# Mutants of a minibinder against an iron complex transport system ATP-binding protein

The target was an iron complex transport system ATP-binding protein from Alteromonadaceae.

Target sequence: MTDPVLAIHNASITRGNRTLIHNLTGKLRAGEMTAVVGENGCGKSTLLLHLTGIRNTALPVSLLNRPLSAWSPADMAKQRAVMQQHPNTPFAYSTDEILLLGRSLYKEPLALRTAWVARVAQWFDLTHLLGRDIQTLSGGERQRIFLAKAVLQLIPEHQPVNVTPDLRGKLLLLDEPTSALDLRHQRGVMEQLNALTSLGLAVLCISHDINLVSPYCQQMWVLGEGACIAQGSPRNVLTESVLTRCYRTPIELITRPGKPPLVTH

Starting binder sequence: MKEFKTDNGLTVLVKAINMGKDDDGDEVLILFVMKDGKDLPFFVLRYKDGKFEVVIDYINSSVEDESLKLSEKEIIKYAKELKKLQ

Here is the predicted structure of the unmutated complex.
């Protein structure tokens, strides 16, 4: 029986006095990518923040069958990582120093931390950026660095670099991880995230680009009208009626053989 | 970054990144090896008092094509030459 990595049990997601998402129930499972889509301001980033457990709220959310409130911050950080859209970066850090921070939770020899930084840097096409001041990078280059740092955080403690890691039970929460990337790197990031899900990683990905993410995700949550108005596979939720409700404008779909439909307007 | 000719006659680009010192005071480095614009698997080396040691040899364990495998002697030679450029 495959218990969910994260479960939401009829939660209402609020910012201040305003409820942005009413009565959300959902699950994130090992080996699956879930995309969250919806208009700006519908609560996507607020939802992600609540799921991190950083706010220490009594939300009805469990991680590995334990309430978020029962986790110590140190233990939670070993199970879930977060990539926010606008990370707060201390100035004067080099890219290799940023990536090494992903291993800071673990007591490991520097050579092992270094090996994982190198391997993950290759996964995300970052080797040419190592050694640079983070402030000299483009927005897209920074995005890939912080994505790689989040992935590094989830590699098991003392994992030999030449042994494929088991990422079951690990959770990656991503806020627009491809928004500043060109088309080649958007595809590369999505393919690498897909490869990590085949190692058991659970991924939640907030995105505005339905057409980019739909081929890679197993589940989609469509937010609209103050609720999650559809949940399921991309093929089942990407309908004109659901998307018209979500975006409050007529939406056209173009059928593709063997792929989720293209969303246009 | 510097171009090298391998013992098998291939041309590769090699980049070294110094990752700092470990708890014993030894420097730890990554060597990335690239051929035709693609990353090959990497090496991790330790350096102390003029001596390099390959401590993680990811490139040879992960490379399917035997012509792309590099000896530790080659890798240490590349590391020595790149360190002189510092």
């Amino acid at each position: 029986m495959t218990d969910p990595v994260l479960a939401i049990h009829n939660a209402s997601i609020t910012r201040g006095n305003r409820t942005l998402i009413h009565n959300l129930t959902g699950k994130l499972r090992a080996g699956e990518m879930t995309a969250v889509v919806g208009e700006n301001g519908c609560g996507k980033s607020t939802l992600l923040l609540h799921l991190t457990g950083i706010r220490n709220t009594a939300l009805p959310v469990s991680l590995l069958n334990r309430p978020l409130s029962a986790w110590s911050p140190a233990d939670m950080a070993k199970q879930r990582a977060v990539m926010q859209q606008h990370p707060n970066t201390p100035f004067a850090y080099s890219t290799d120093e940023i990536l090494l921070l992903g291993r800071s939770l673990y007591k490991e020899p520097l050579a092992l931390r270094t090996a994982w930084v190198a391997r993950v840097a290759q996964w995300f096409d970052l080797t040419h950026l190592l050694g640079r001041d983070i402030q000299t990078l483009s927005g897209g280059e920074r995005q890939r660095i912080f994505l790689a740092k989040a992935v590094l955080q989830l590699i098991p403690e003392h994992q030999p670099v030449n042994v494929t890691p088991d990422l079951r039970g690990k959770l990656l929460l991503l806020d627009e991880p491809t928004s500043a990337l060109d088309l080649r790197h958007q595809r590369g990031v999505m393919e690498q995230l897909n490869a990590l899900t085949s190692l058991g990683l659970a991924v939640l990905c907030i995105s505005h680009d339905i057409n980019l993410v739909s081929p890679y995700c197993q589940q989609m949550w469509v937010l609209g009208e103050g609720a999650c108005i559809a949940q399921g596979s991309p093929r089942n939720v990407l309908t004109e009626s659901v998307l018209t409700r979500c975006y409050r404008t007529p939406i056209e779909l173009i059928t593709r053989p063997g792929k989720p439909p293209l969303v246009t307007h | 970054m510097k171009e090298f000719k391998t013992d098998n006659g291939l041309t590769v680009l090699v980049k070294a990144i110094n990752m700092g010192k470990d708890d014993d005071g030894d420097e730890v480095l990554i060597l990335f090896v690239m051929k035709d614009g693609k990353d090959l698997p990497f090496f991790v080396l330790r350096y102390k008092d003029g001596k390099f040691e390959v401590v993680i040899d990811y490139i040879n364990s992960s490379v399917e094509d035997e012509s792309l495998k590099l000896s530790e002697k080659e890798i240490i030679k590349y590391a020595k030459e790149l360190k002189k450029l510092q």

All structures and binding outcomes here were predicted by computation, and none was measured experimentally.

## 1. I17V/F32L

Binder I17, on strand 2, lay against target L130, while F32, on strand 3, contacted target A118, Q122, T127 and L130. Predicted affinity was about the same with both mutations, and the starting design remained the current lead. V17 still reached L130, but L32 retained only T127. New contacts from binder F42 to target Q122 and binder I56 to target A111 may have offset the smaller side chains.

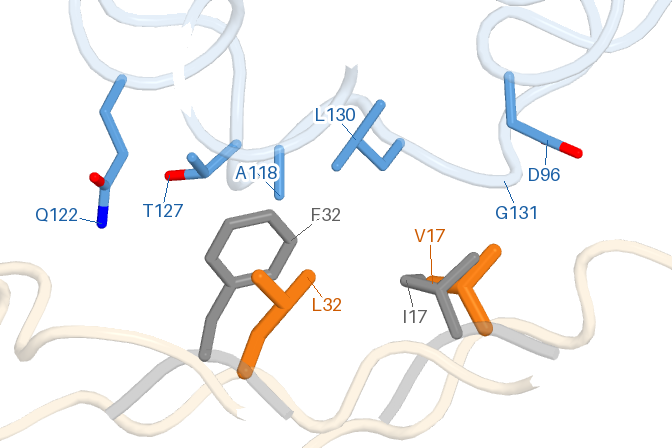
I17V/F32L near target A118, Q122, T127 and L130, with old side chains in gray, new ones in orange and target residues in blue. The close-ups each come from a single predicted structure, whose polar contacts are dashed; the text goes by what most predictions agree on, which may be fewer bonds.

## 2. F42R

Binder F42, on strand 4, rested against the target's helical residues A115, A118 and R119. Arginine here produced a large predicted loss, and the mutant could not be placed reliably on the target. A flexible, charged side chain probably made a poor cover for the alanines, and it may also have repelled R119.

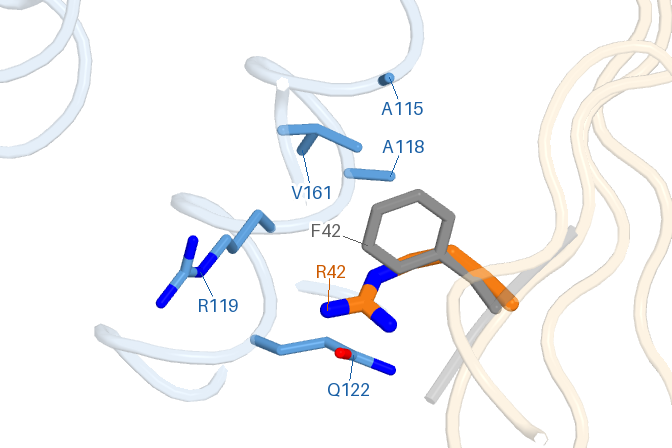
F42R laid onto the earlier design's pose, near target A115, A118 and R119.

## 3. V28N/Y58F

On strand 3, binder V28 touched target L110, A111 and T114. Binder Y58, on strand 5, hydrogen-bonded to target R119 and lay against R119, V161 and N162. The mutant had much lower predicted affinity than the current lead, with no dependable model of the complex. Asparagine brought a polar amide to a mostly nonpolar patch, and phenylalanine lacked the tyrosine hydroxyl. Either could have been responsible.

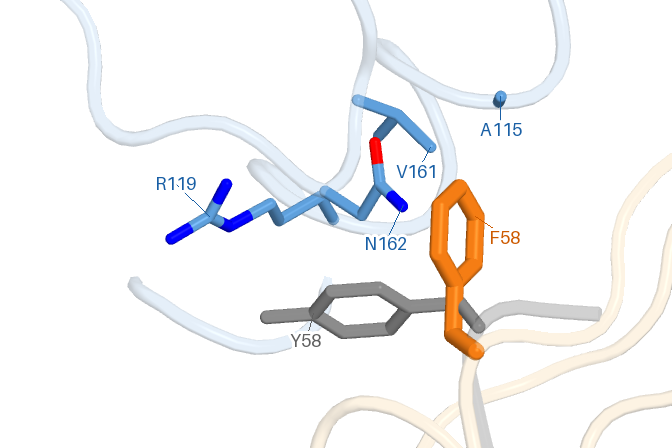
Y58F laid onto the earlier design's pose, near target R119, V161 and N162.

## 4. G20K/F42H

Binder G20, on strand 2, only grazed target L110, whereas F42 covered target A115, A118 and R119. A large predicted loss followed, and the binding mode became uncertain. Histidine kept a ring but was smaller and more polar, which may have weakened the packing against the alanines. The added bulk and charge of K20 could also have contributed.

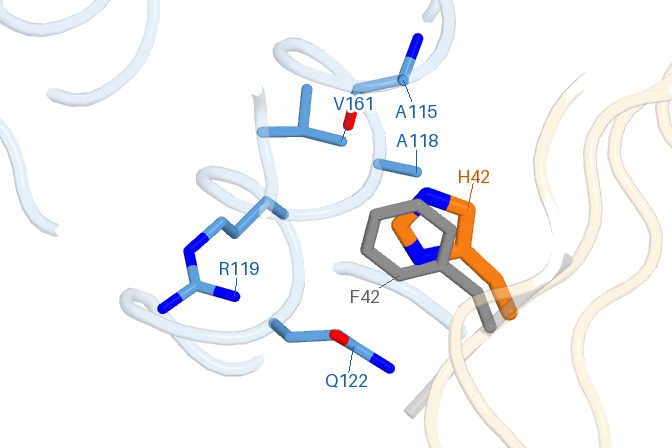
F42H beside target A115, A118 and R119.

## 5. K15Y

From strand 2, binder K15 formed hydrogen bonds to the backbone of target T127 and L130. Predicted affinity was lower with tyrosine. Y15 merely brushed T127, and a new contact between binder F42 and target Q122 did not make up the difference. The flexible lysine, tipped with an ammonium group, probably reached backbone carbonyls that the rigid ring could not.

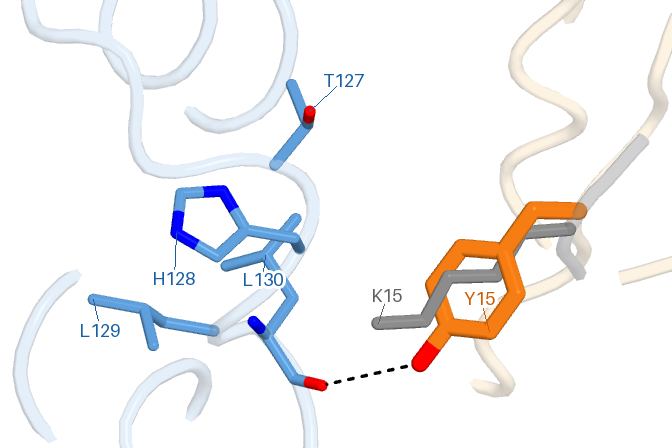
K15Y near target T127, H128 and L130.

## 6. I59T

Binder I59 sat in a loop just after Y58 and made no persistent contact with the target. Threonine gave a predicted gain, and this mutant became the current lead. T59 also stayed clear of the target, and binder V28 lost its contact with target A111, so the contacts did not explain the gain. An indirect effect on the loop or the preceding strand was possible.

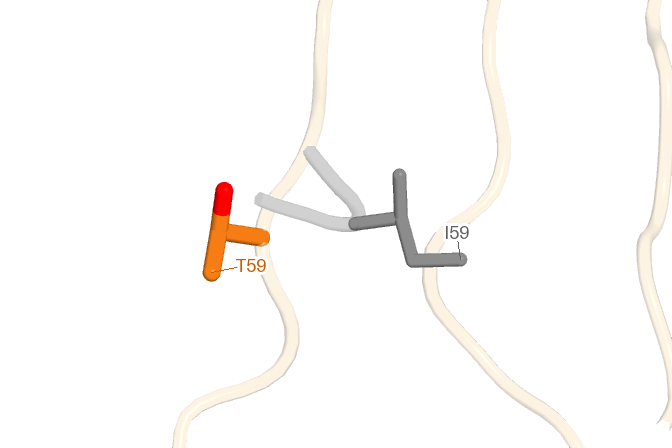
I59T, with no target residue close enough to be drawn.

## 7. F42A

In the current lead, now carrying I59T, the ring of binder F42 still lay over target A115, A118 and R119. Shortening it to alanine sharply lowered predicted affinity and left no trustworthy bound arrangement. The facing alanines were themselves small, so a methyl group probably could not fill the space. Nonpolar character alone appeared insufficient here.

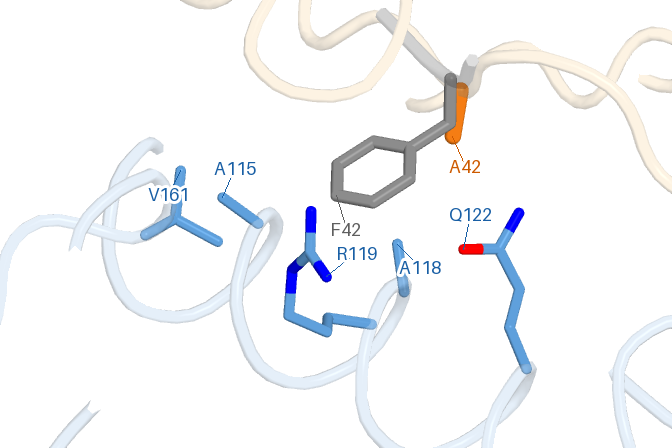
F42A opposite target A115, A118 and R119.

## 8. F42Y/I56L

Binder F42 and I56, the latter on strand 5, both touched target A115, and F42 also met A118 and R119. These conservative mutations together caused a large predicted loss, with the binder's placement unresolved. The added hydroxyl may have lacked room or a partner, or leucine's different branching may have fitted poorly against A115. Their effects could not be separated.

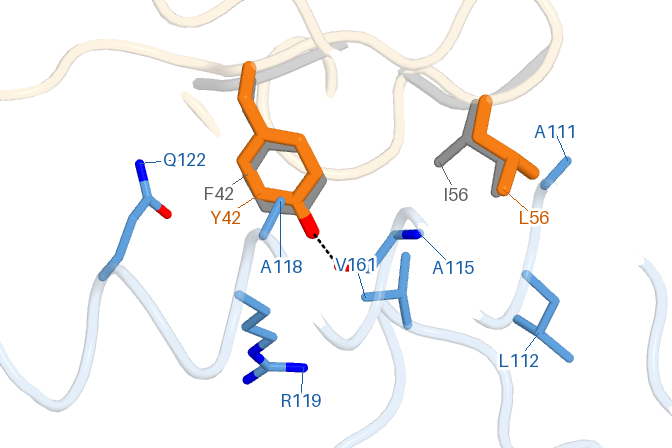
F42Y/I56L near target A111, A115, A118 and R119.

## 9. Y58W

Binder Y58 combined a hydrogen bond to target R119 with contacts to R119, V161 and N162. The tryptophan mutant was predicted to have lower affinity than the current lead. W58 touched the same residues, but the hydrogen bond was gone. This suggested that tyrosine supplied a useful polar interaction that a larger aromatic surface did not replace.

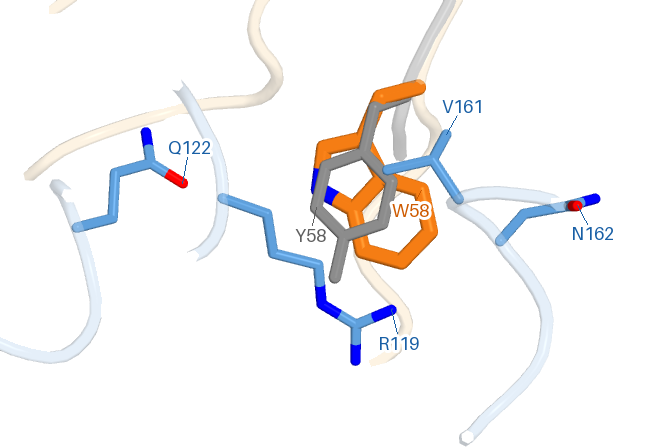
Y58W beside target R119, V161 and N162.

## 10. G20S/V44S

Binder G20 was in marginal contact with target L110, and V44, on strand 4, sat against target A111, T114 and A115. Predicted affinity fell steeply with serine at both positions, and no reliable complex emerged. Serine likely covered the target's methyl groups less well than valine, which also favors strands more strongly. An effect of losing the glycine could not be excluded.

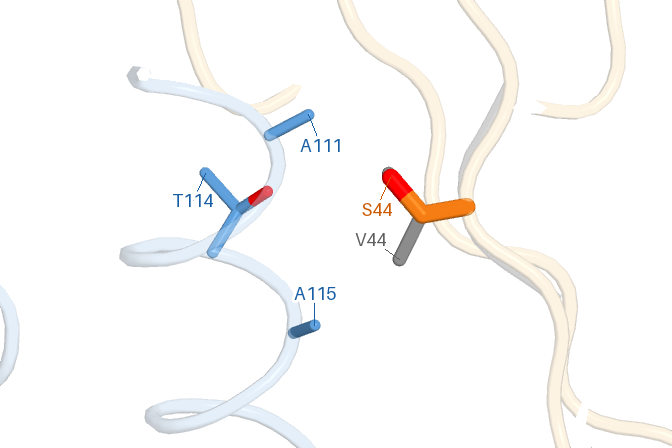
V44S facing target A111, T114 and A115.

## 11. K15L/I56W

In the current lead, binder K15 hydrogen-bonded to the backbone of target T127 and H128, and I56 leaned on target A115. The outcome was a large predicted loss, without a well-defined binding position. Leucine could not donate lysine's side-chain hydrogen bonds, while tryptophan may have been too bulky beside the target helix. Neither mutation was tested alone.

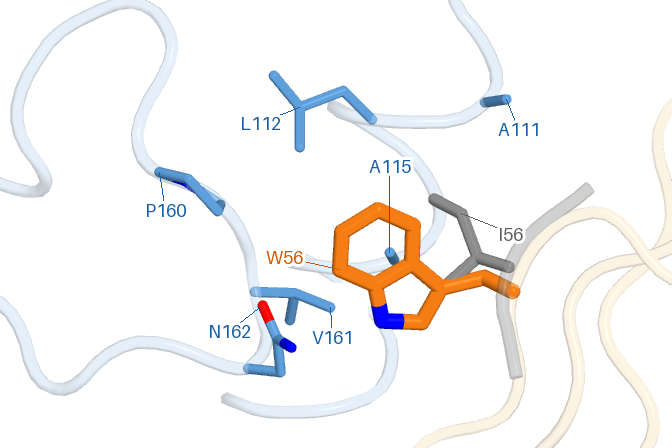
I56W near target A111, L112 and A115.

## 12. M19I/V55W

Binder M19 extended from strand 2 to target D96, L100, T114 and V117, while V55, on strand 5, only skimmed target A111. Predicted affinity was far lower for this pair, and the model left the binding mode in doubt. Shorter, branched isoleucine may not have fitted the space occupied by methionine. Alternatively, W55 may have crowded the edge of the interface.

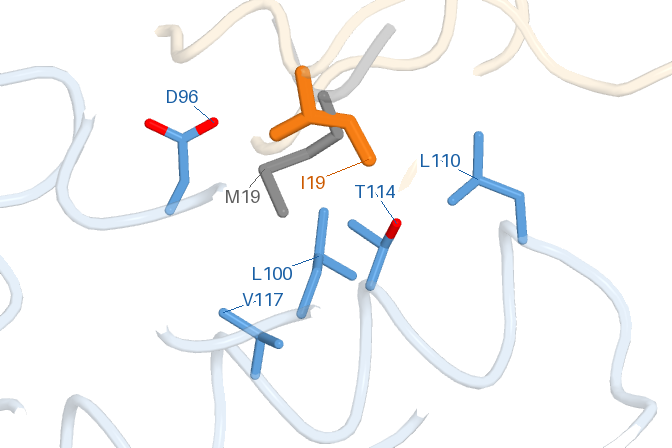
M19I among target D96, L100, T114 and V117.

## 13. F42D

This mutation placed a carboxylate where binder F42 had contacted target A115, A118 and R119. It resulted in a large predicted loss, and the complex could not be modelled with confidence. Any attraction to R119 was apparently outweighed by removing the ring and setting a charge against the alanines. Together with F42R and F42A, this pointed to a need for nonpolar bulk.

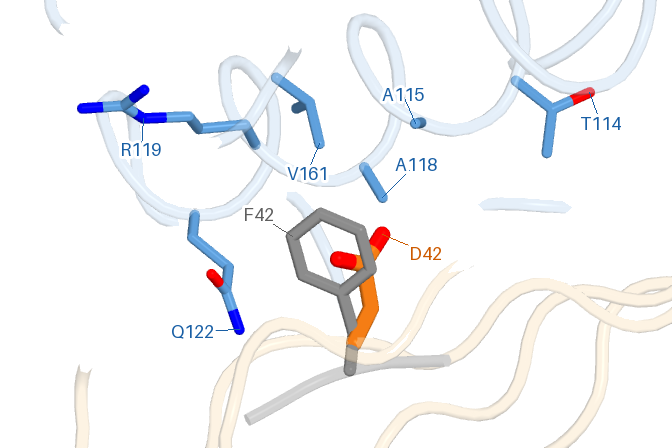
F42D laid onto the earlier design's pose, near target A115, A118 and R119.

## 14. M19L/Y58G

Binder M19 contacted target D96, L100, T114 and V117, and Y58 engaged target R119, V161 and N162. Relative to the current lead, predicted affinity was much lower. L19 no longer reached V117, and G58 made only a backbone hydrogen bond to R119. Binder F32 also lost target Q122. Binder F42 and I56 gained contacts with target V161 and L112, respectively, and the backbone of binder D57 hydrogen-bonded to target N162. These additions apparently could not compensate for the missing ring, the shorter reach at position 19, or both.

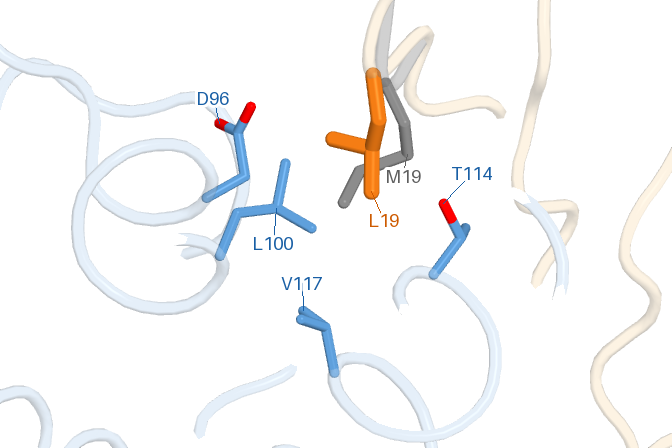
M19L among target D96, L100, T114 and V117.

## 15. K15A/D22A

Binder K15 donated hydrogen bonds to the backbone of target T127 and H128, while D22, on strand 2, touched target L110 only lightly. The double alanine mutant showed a large predicted loss and had no convincing bound orientation. Removal of the lysine's hydrogen bonds was a plausible cause, consistent with K15Y, although D22A may have shared in the effect.

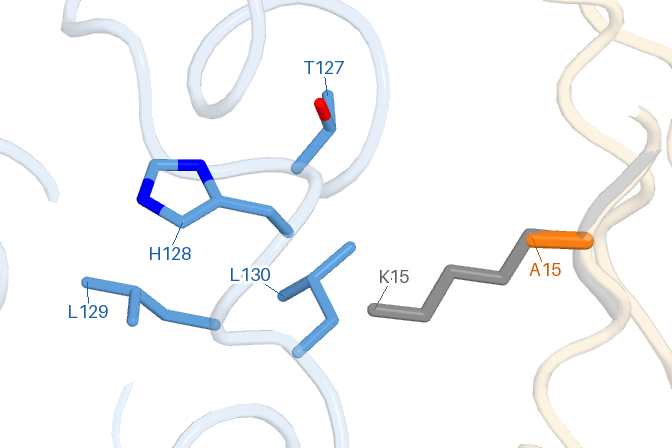
K15A near target T127, H128 and L130.

## 16. I17V/L40N

Binder I17 contacted target D96 and L130 in the current lead, and the loop residue L40 made only glancing contact with target Q122. Predicted affinity was higher, and both mutations were carried forward. V17 kept the same partners and N40 still only grazed Q122, so the contacts offered no clear explanation. Asparagine may have suited the loop better than leucine, but neither mutation was tested alone.

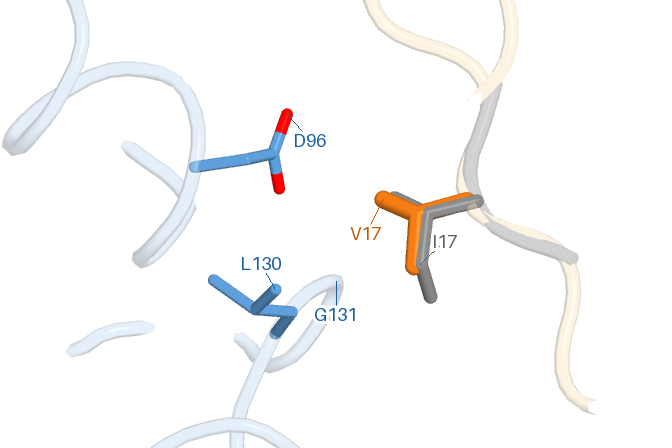
I17V near target D96, L130 and G131.

## Final design and the preferences of the target

The best design overall was I17V/L40N/I59T. Its predicted affinity was much higher than that of the starting binder, and its interface was modelled with confidence.

Final binder sequence: MKEFKTDNGLTVLVKAVNMGKDDDGDEVLILFVMKDGKDNPFFVLRYKDGKFEVVIDYTNSSVEDESLKLSEKEIIKYAKELKKLQ

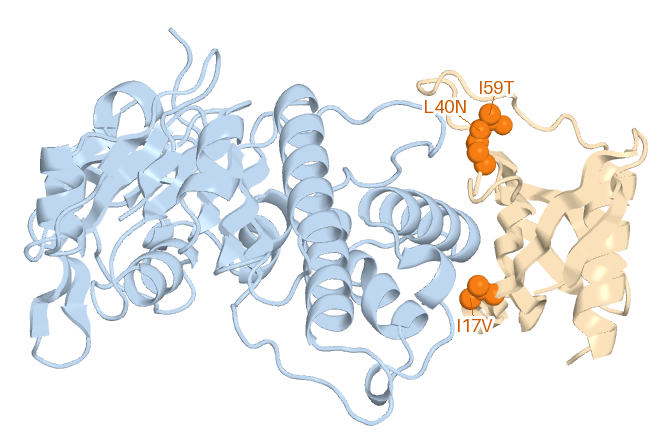
The whole final complex, with the target in pale blue, the binder in pale orange and side chains that differ from the start as orange spheres.

The predictions favored nonpolar side chains on the binder's strands, laid against the target's helical surface around A111, T114, A115 and A118. Phenylalanine at binder position 42 had the strongest support, since alanine and either charge each caused a large predicted loss. Binder V28, I30, V44 and I56 covered the neighboring surface, and M19 reached toward target L100 and V117. Mutations at 19, 28, 44 and 56 were tried only in pairs, and I30 was never varied, so their individual requirements remained less certain. Smaller nonpolar residues were tolerated together at 17 and 32, near target L130.

Around this patch, the predictions favored hydrogen-bonding side chains: lysine at binder position 15 for the target backbone from T127 to L130, and tyrosine at 58 for target R119. Binder D39 also hydrogen-bonded to target T127, but was not tested. The predicted gains came from mutants that preserved these interactions and put small polar residues in the binder's loops, at 59 and, alongside I17V, at 40. The changes to avoid, on these predictions, were charging or truncating position 42, giving up the hydrogen bonds at 15 and 58 and, more tentatively, making the nonpolar strand positions polar or much bulkier.